# Reshaping a nanobody against RepA

The surface this nanobody covered on replication protein RepA, from a Candidatus Woesearchaeota archaeon, spanned several strands, their neighboring loops and a helix. All structures and binding effects here were computed, and none was tested experimentally.

Target sequence: MPEMQTSMEAVRLNPLIPAYKEKFIKDIKKEDIKLAVSGIIVSKDNGKIVIDDTTGNIPVEIETELEMNKFVRVFGVLIPYDDGFEVQGHIIQDLSELDIEKYMKVKALLQ

Starting nanobody: EVQLVESGGGVVQPGGSLRLSCVASRITVSSSVMAWYRQTPGNQRDWLATITSSGGTNYADSVKGRFTVSRDNAKNTVYLQMNSLRPEDTALYYCRDGFRQYWGQGTLVTVSS

A model of the two together, with the target as the first chain:
Amino acid sequence: MPEMQTSMEAVRLNPLIPAYKEKFIKDIKKEDIKLAVSGIIVSKDNGKIVIDDTTGNIPVEIETELEMNKFVRVFGVLIPYDDGFEVQGHIIQDLSELDIEKYMKVKALLQ
Amino acid sequence: EVQLVESGGGVVQPGGSLRLSCVASRITVSSSVMAWYRQTPGNQRDWLATITSSGGTNYADSVKGRFTVSRDNAKNTVYLQMNSLRPEDTALYYCRDGFRQYWGQGTLVTVSS
């Protein structure tokens, strides 16, 4: 028997519990807590990166081996400040091998 | 279809300057993240400089202070101003659109001592 049949309940729980909300940087609000943002790494320094999704840029606190100019998705927690936002990053994915134009188009449709 | 056309390469003496151009069609450079890379035979392409949609710039340590990326939105063109050129800057230079994953055809820069 495939392992998937013996873990049917686990499969159901995954689709029913969205943990992070995918956001364009321009649409981030103080009320956002867990979010995912996707963009190009445009700065990288000492445990912090900046990503740019063409709607804005946002600092992300995360350690990563990923290089400048990679297209990434970061999952994390929003840290609001009086003059902007930052993400405390938990997970970073290199999405540079995807059809980025299609990815961004699908993201826009789901907002 | 998207095209990126690099030009402005040539032969220059050490200490000289060149300005490279990257003319884009069917994309808007001011709405993307554009970057310059270079490649020597047998090696991977090395990132040099990035200009963002907001106009922010960043550079690799090897070229910081000598190279400047800029753009002219009216001409849909990205530039790389290269000053204080060294023999190790000899390479094929490419521009790239980070969101559409397109490469230009490249322009050759030779710095001859």

Numbering runs sequentially along each chain, without an antibody numbering scheme. Substitutions always refer to the binder, and each variant was compared with the working design, the best one up to that point.

## V33H and F99S

V33, in CDR1, lay against target I40, V42 and D52, while F99, in CDR3, touched target I40, D53, T54, F71 and I100. With V33H and F99S, the binder was predicted to bind far less readily. No reliable pose emerged. Both substitutions put polar groups on a largely hydrophobic patch, and either could have been responsible.

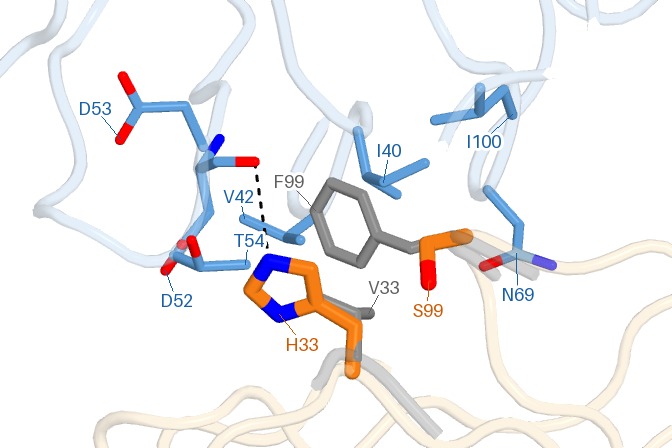
V33H and F99S near target I40, V42, D52 and I100, with old side chains gray, new ones orange and target residues blue. These views use one predicted model apiece and draw its polar contacts as dashes; the text counts only contacts that most of the models share.

## S54G

S54, in CDR2, only grazed target N57. The computed verdict on S54G was steady binding, and serine stayed. Glycine made no lasting contact, suggesting that the serine contributed little in this design.

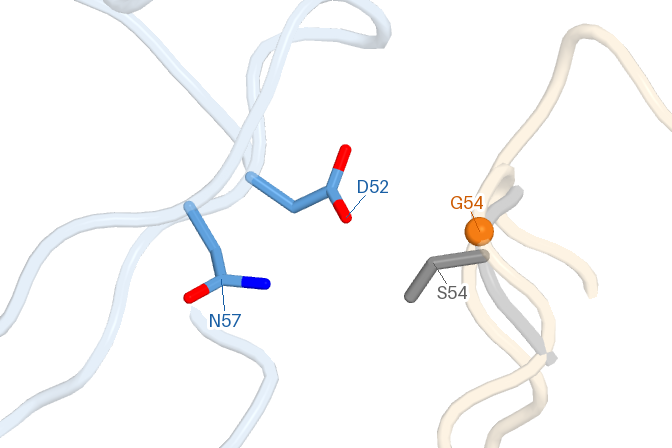
S54G beside target D52 and N57.

## F99A

F99A alone trimmed the ring that reached target I40, F71 and I100 to a methyl group. The expected effect on affinity was severely detrimental, and the model could not place the binder with confidence. Alanine is nonpolar too, so the ring's size and shape probably mattered.

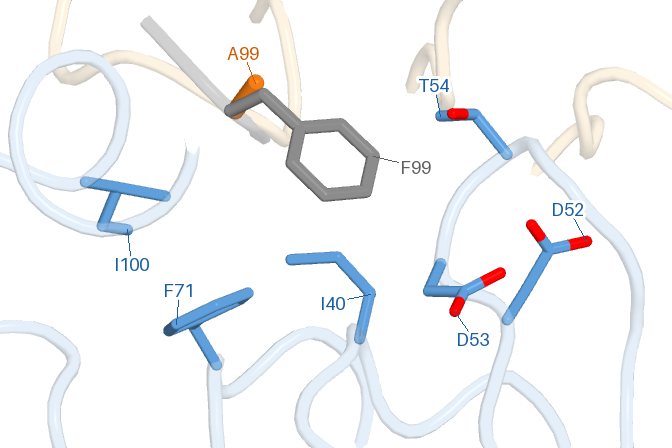
F99A laid onto the earlier pose, with target I40, F71 and I100.

## Q101R

Q101, in CDR3, rested on target I100. For the Q101R variant, predicted binding strength shrank. Arginine hydrogen-bonded to the backbone of target E97 and lay along target L98 and D99. Those contacts apparently did not make up for leaving target I100.

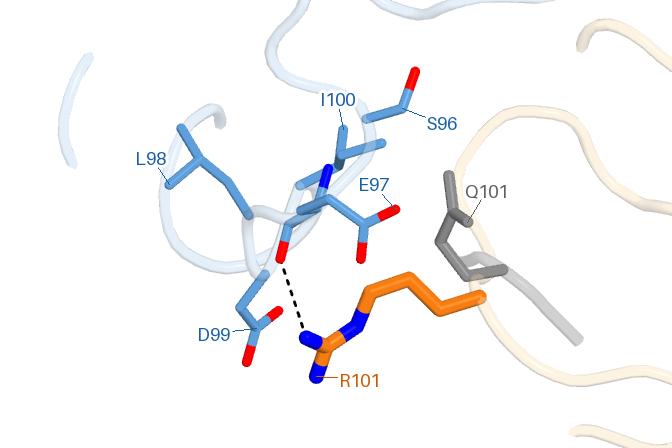
Q101R with target E97, L98, D99 and I100.

## S32N and T52K

S32, in CDR1, brushed target T54, and T52, in CDR2, sat against target V42. What S32N and T52K did together was sharply reduce predicted binding, leaving the pose uncertain. A long, charged lysine may fit poorly against valine, though the pair does not isolate its effect.

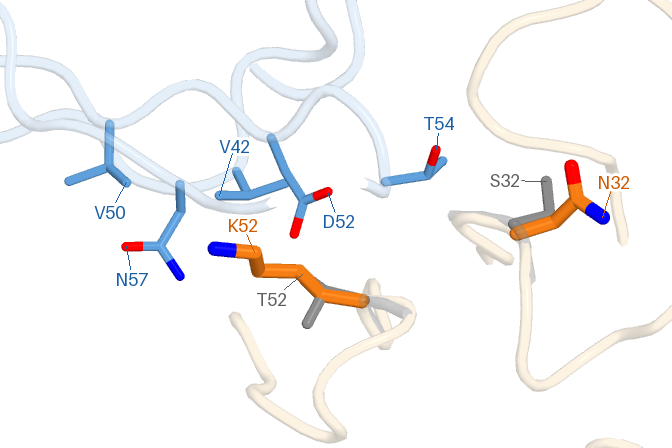
S32N and T52K laid onto the earlier pose, with target V42, D52 and T54.

## T52L

T52L offered target V42 a larger, fully hydrophobic neighbor in place of threonine. It rendered the binder far less potent in the prediction, with no dependable pose. Leucine suits valine chemically, so a shortage of room is the likelier explanation.

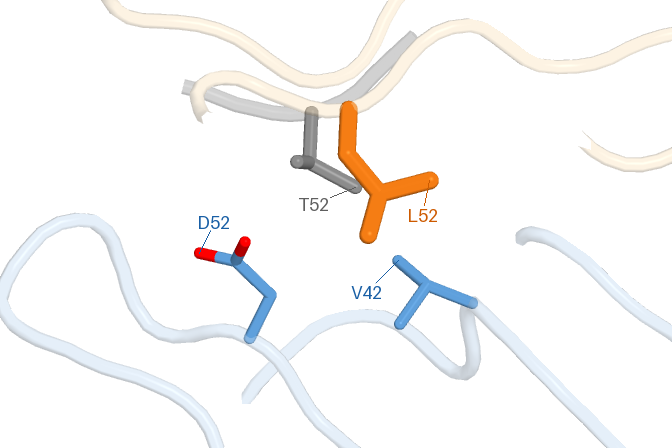
T52L beside target V42 and D52.

## V33R

V33R replaced the valine nestled against target I40, V42 and D52. The binder was now expected to bind much less readily, and its placement was unresolved. Arginine could in principle pair with target D52, but its bulk and charge probably suited the two hydrophobic residues badly.

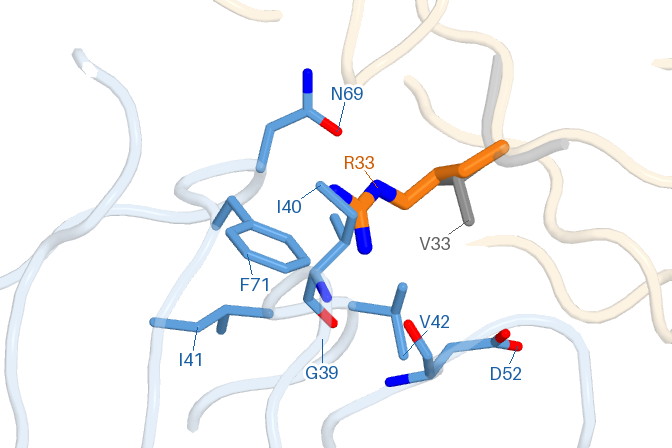
V33R laid onto the earlier pose, with target I40, V42 and D52.

## T52S

T52S removed a methyl group from the threonine touching target V42. Modeled binding improved, and this variant became the working design.

Serine kept the V42 contact, and the rest of CDR2 gained hydrogen bonds: binder S53 through its backbone to target D52, and binder S54 to target N57. Binder N58 traded its bond to the backbone of target V42 for one to target S43. A smaller residue plausibly let the loop settle closer, which would also fit the results with leucine and lysine.

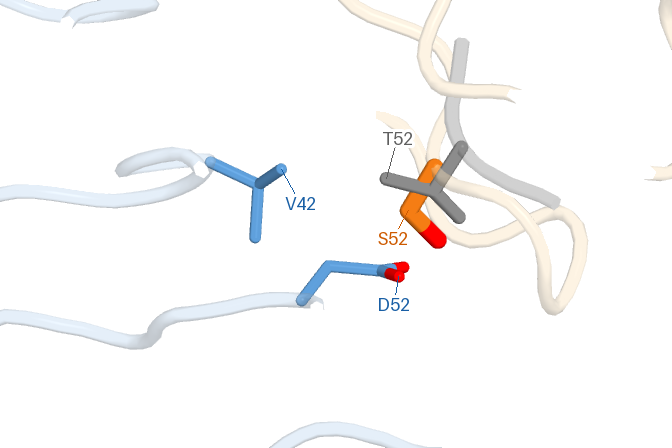
T52S beside target V42 and D52.

## S53L

S53, in CDR2, now held target D52 through both backbone and side-chain hydrogen bonds. The predicted effect of S53L on affinity was strongly detrimental, and no convincing pose was found. Leucine lacks a hydroxyl and probably crowded the aspartate.

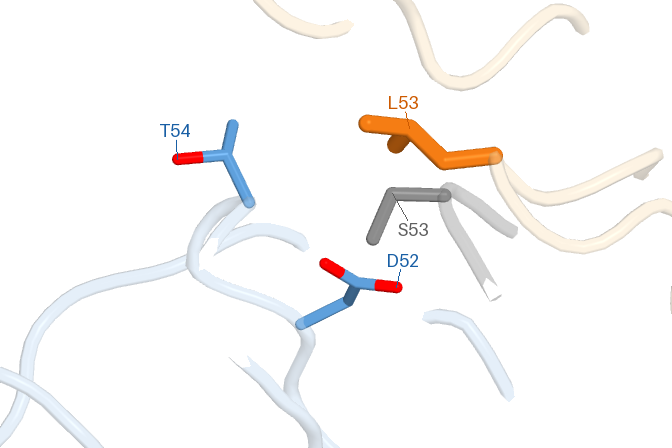
S53L near target D52 and T54.

## S53A

S53A kept the residue small while removing the hydroxyl bonded to target D52. Computed binding strength fell steeply, and the pose was again uncertain. Bulk could hardly be blamed here, which pointed to the hydroxyl itself.

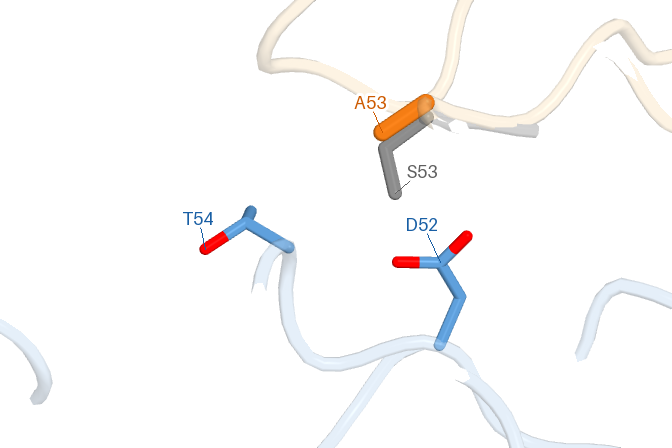
S53A laid onto the earlier pose, with target D52 and T54.

## S53N

S53N exchanged the hydroxyl facing target D52 for an amide, another hydrogen-bond donor. It greatly reduced predicted binding. Asparagine rested on target T54 instead of bonding to D52. Binder S54 also lost its bond to target N57, and binder R100 its packing against target E101. Polarity alone seemed insufficient without serine's short reach.

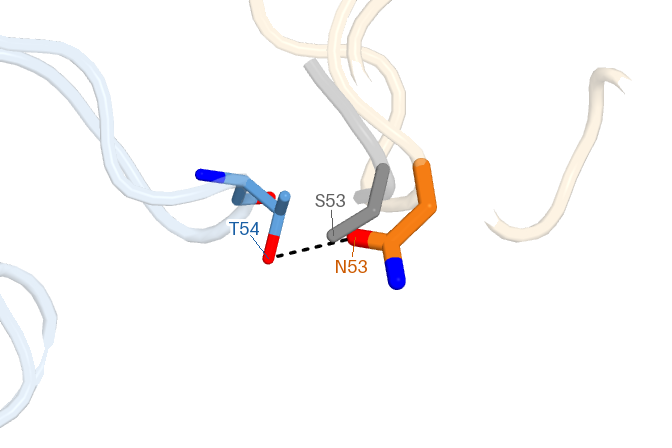
S53N near target T54, with the old binder laid onto the new pose.

## S53Y

S53Y moved the hydroxyl that met target D52 to the end of an aromatic ring. This rendered the binder much less potent in the model, with no trustworthy pose. The hydroxyl probably sat too far out to serve the same purpose.

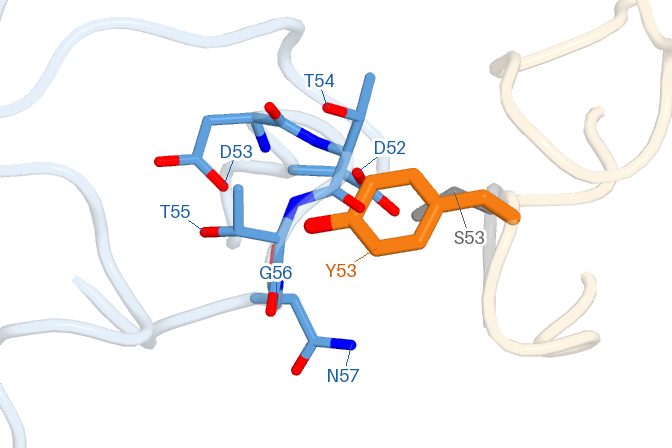
S53Y laid onto the earlier pose, with target D52, T54 and N57.

## S53R

S53R swapped the serine bonded to target D52 for a positively charged residue. The binder was predicted to bind far less readily and could not be reliably positioned. Opposite charge apparently could not replace a short, well-aimed hydrogen bond.

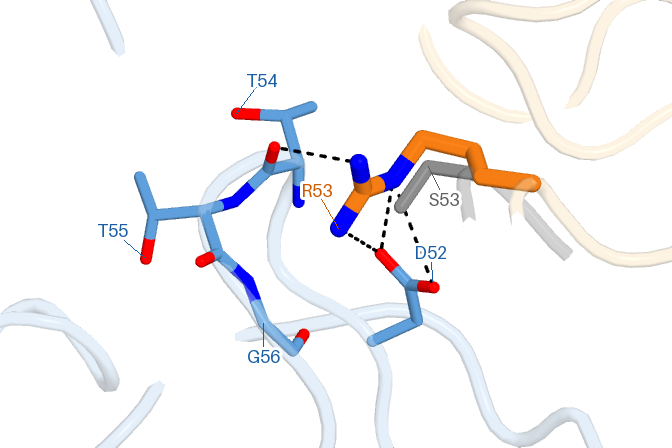
S53R near target D52, T54, T55 and G56.

## S32T and N58E

S32 had no consistent target contact in the working design, while N58, in CDR2, touched and hydrogen-bonded to target S43. The computed verdict on S32T with N58E was improved binding, and both were carried forward.

T32 just reached target T54. E58 gave up the hydrogen bond but lay against target S43 and M68, and binder Q101 gained a bond to the backbone of target L98. Glutamate's extra length may have helped, but neither substitution was tried alone.

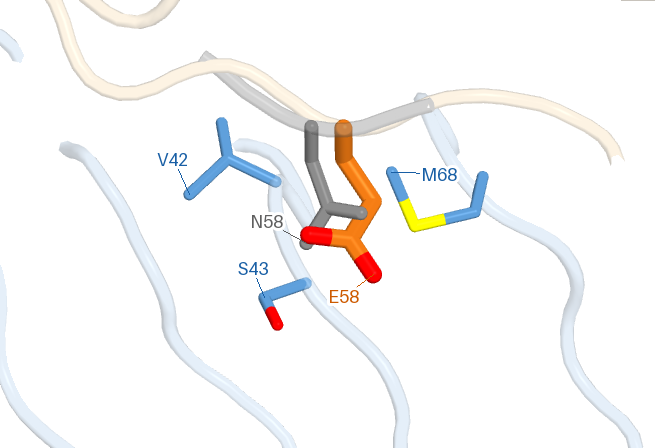
N58E with target V42, S43 and M68.

## S31L

S31, in CDR1, made only glancing contact with target T54. No real effect on affinity was expected from S31L, and it was not kept. Leucine likewise just skimmed T54, probably leaving its extra surface in solvent.

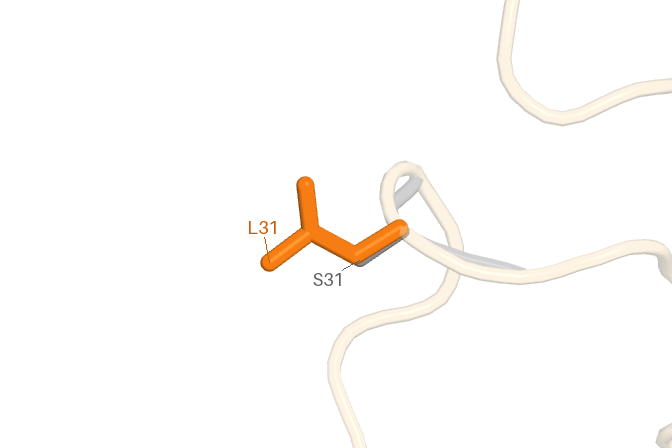
S31L, with no target residue close enough to be drawn.

## S53I and F99T

S53 was bonded to target D52, and F99 covered target I40, D53, T54, F71, I100 and now M104. For the S53I and F99T variant, predicted binding strength dropped drastically, and no credible pose remained. Both the hydroxyl at 53 and the ring at 99 were gone, and the earlier alanine variants suggest either loss could have sufficed.

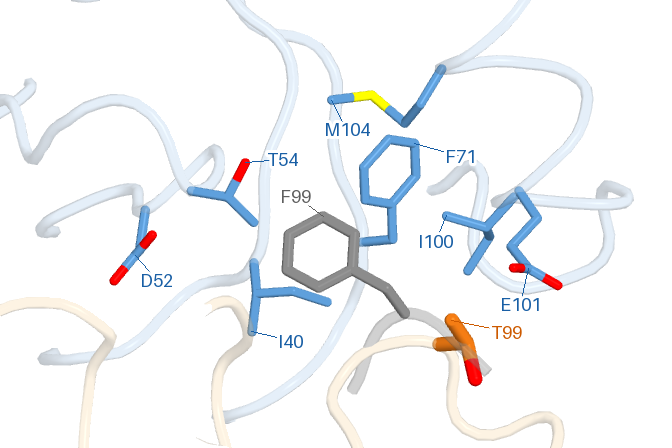
F99T laid onto the earlier pose, with target I40, F71, I100 and M104.

## E58V and Q101H

E58 touched target S43 and M68, while Q101 hydrogen-bonded to the backbone of target S96 and L98. Together, E58V and Q101H reduced modeled binding. Histidine preserved those backbone bonds, and valine kept M68 but lost S43. That loss may have mattered, though a poorer histidine fit cannot be excluded.

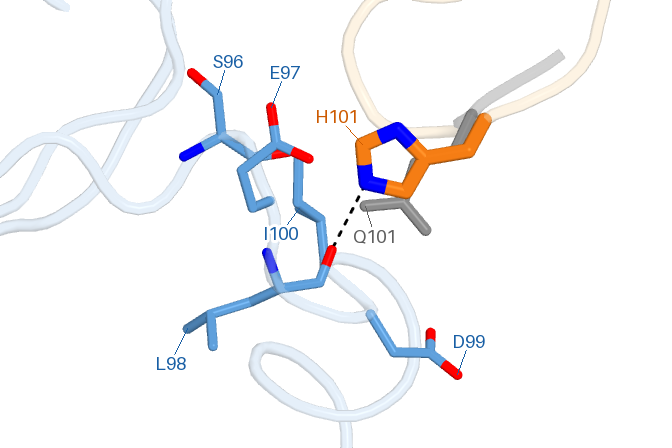
Q101H with target S96, L98 and I100.

## S53A and S54V

S53 and S54 hydrogen-bonded to target D52 and N57, respectively. S53A with S54V rendered the binder far less potent by prediction. Alanine retained only the backbone bond to D52, valine merely grazed D52 and N57, and binder S52 came away from target V42. Since S53A alone had been very costly, valine's share is unclear.

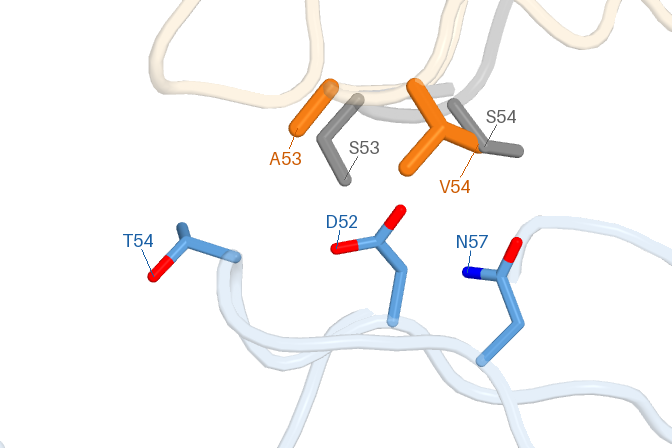
S53A and S54V with target D52, T54 and N57.

## G98L

G98, in CDR3, had no side chain and scarcely reached target I40 and I100. With G98L, the binder was predicted to bind more readily, and this variant became the working design.

Leucine settled against target I40 and N69, probably filling space that glycine had left empty. Framework W47 of the binder also gained contact with target N69. Binder F99 formed a backbone-to-backbone hydrogen bond with target E101, and binder Q101 bonded to the backbone of target I100.

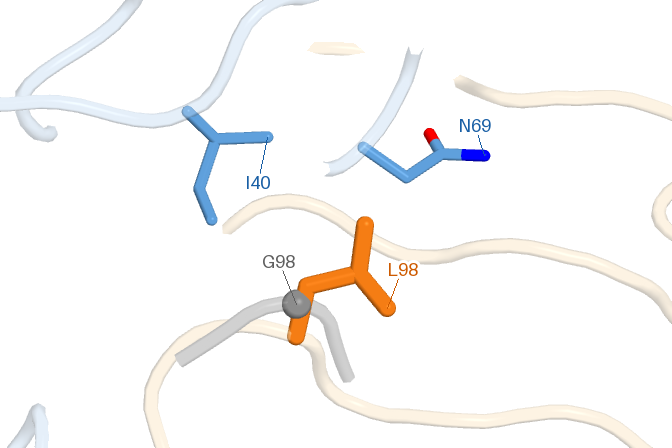
G98L beside target I40 and N69.

## The resulting design

The best design overall carried S32T, T52S, N58E and G98L. It was predicted to bind far better than the starting nanobody, with a confidently modeled interface.

Final sequence: EVQLVESGGGVVQPGGSLRLSCVASRITVSSTVMAWYRQTPGNQRDWLATISSSGGTEYADSVKGRFTVSRDNAKNTVYLQMNSLRPEDTALYYCRDLFRQYWGQGTLVTVSS

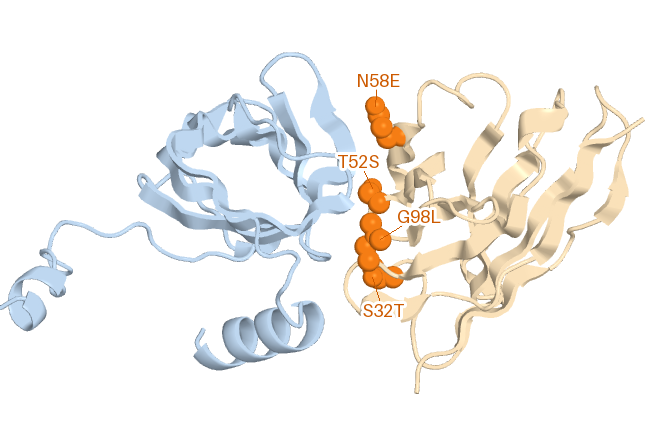
The final complex, with the target pale blue, the binder pale orange and the changed side chains as orange spheres.

## What this target wants

The predictions favored hydrophobic cover over target I40, V42, F71 and I100, supplied by a compact valine at binder position 33, leucine at 98 and a large aromatic ring at 99. In CDR2, they favored a small residue at 52 and serine at 53, whose hydroxyl and backbone both met target D52. Glutamate at 58 was favored only as part of a pair with threonine at 32.

Around that core, binder W47 lay against target M68 and N69, binder T50 hydrogen-bonded to target N69, and binder R100 formed a salt bridge with target E101, though none was varied. Glutamine at 101 bonded to the target's backbone and fared better than arginine.

The models argued against enlarging 52, shrinking 99, putting arginine at 33 or replacing serine at 53. An acidic residue nearby was not enough to make arginine useful, and added hydrophobic bulk helped at 98, where it had a surface to meet, but not at 31.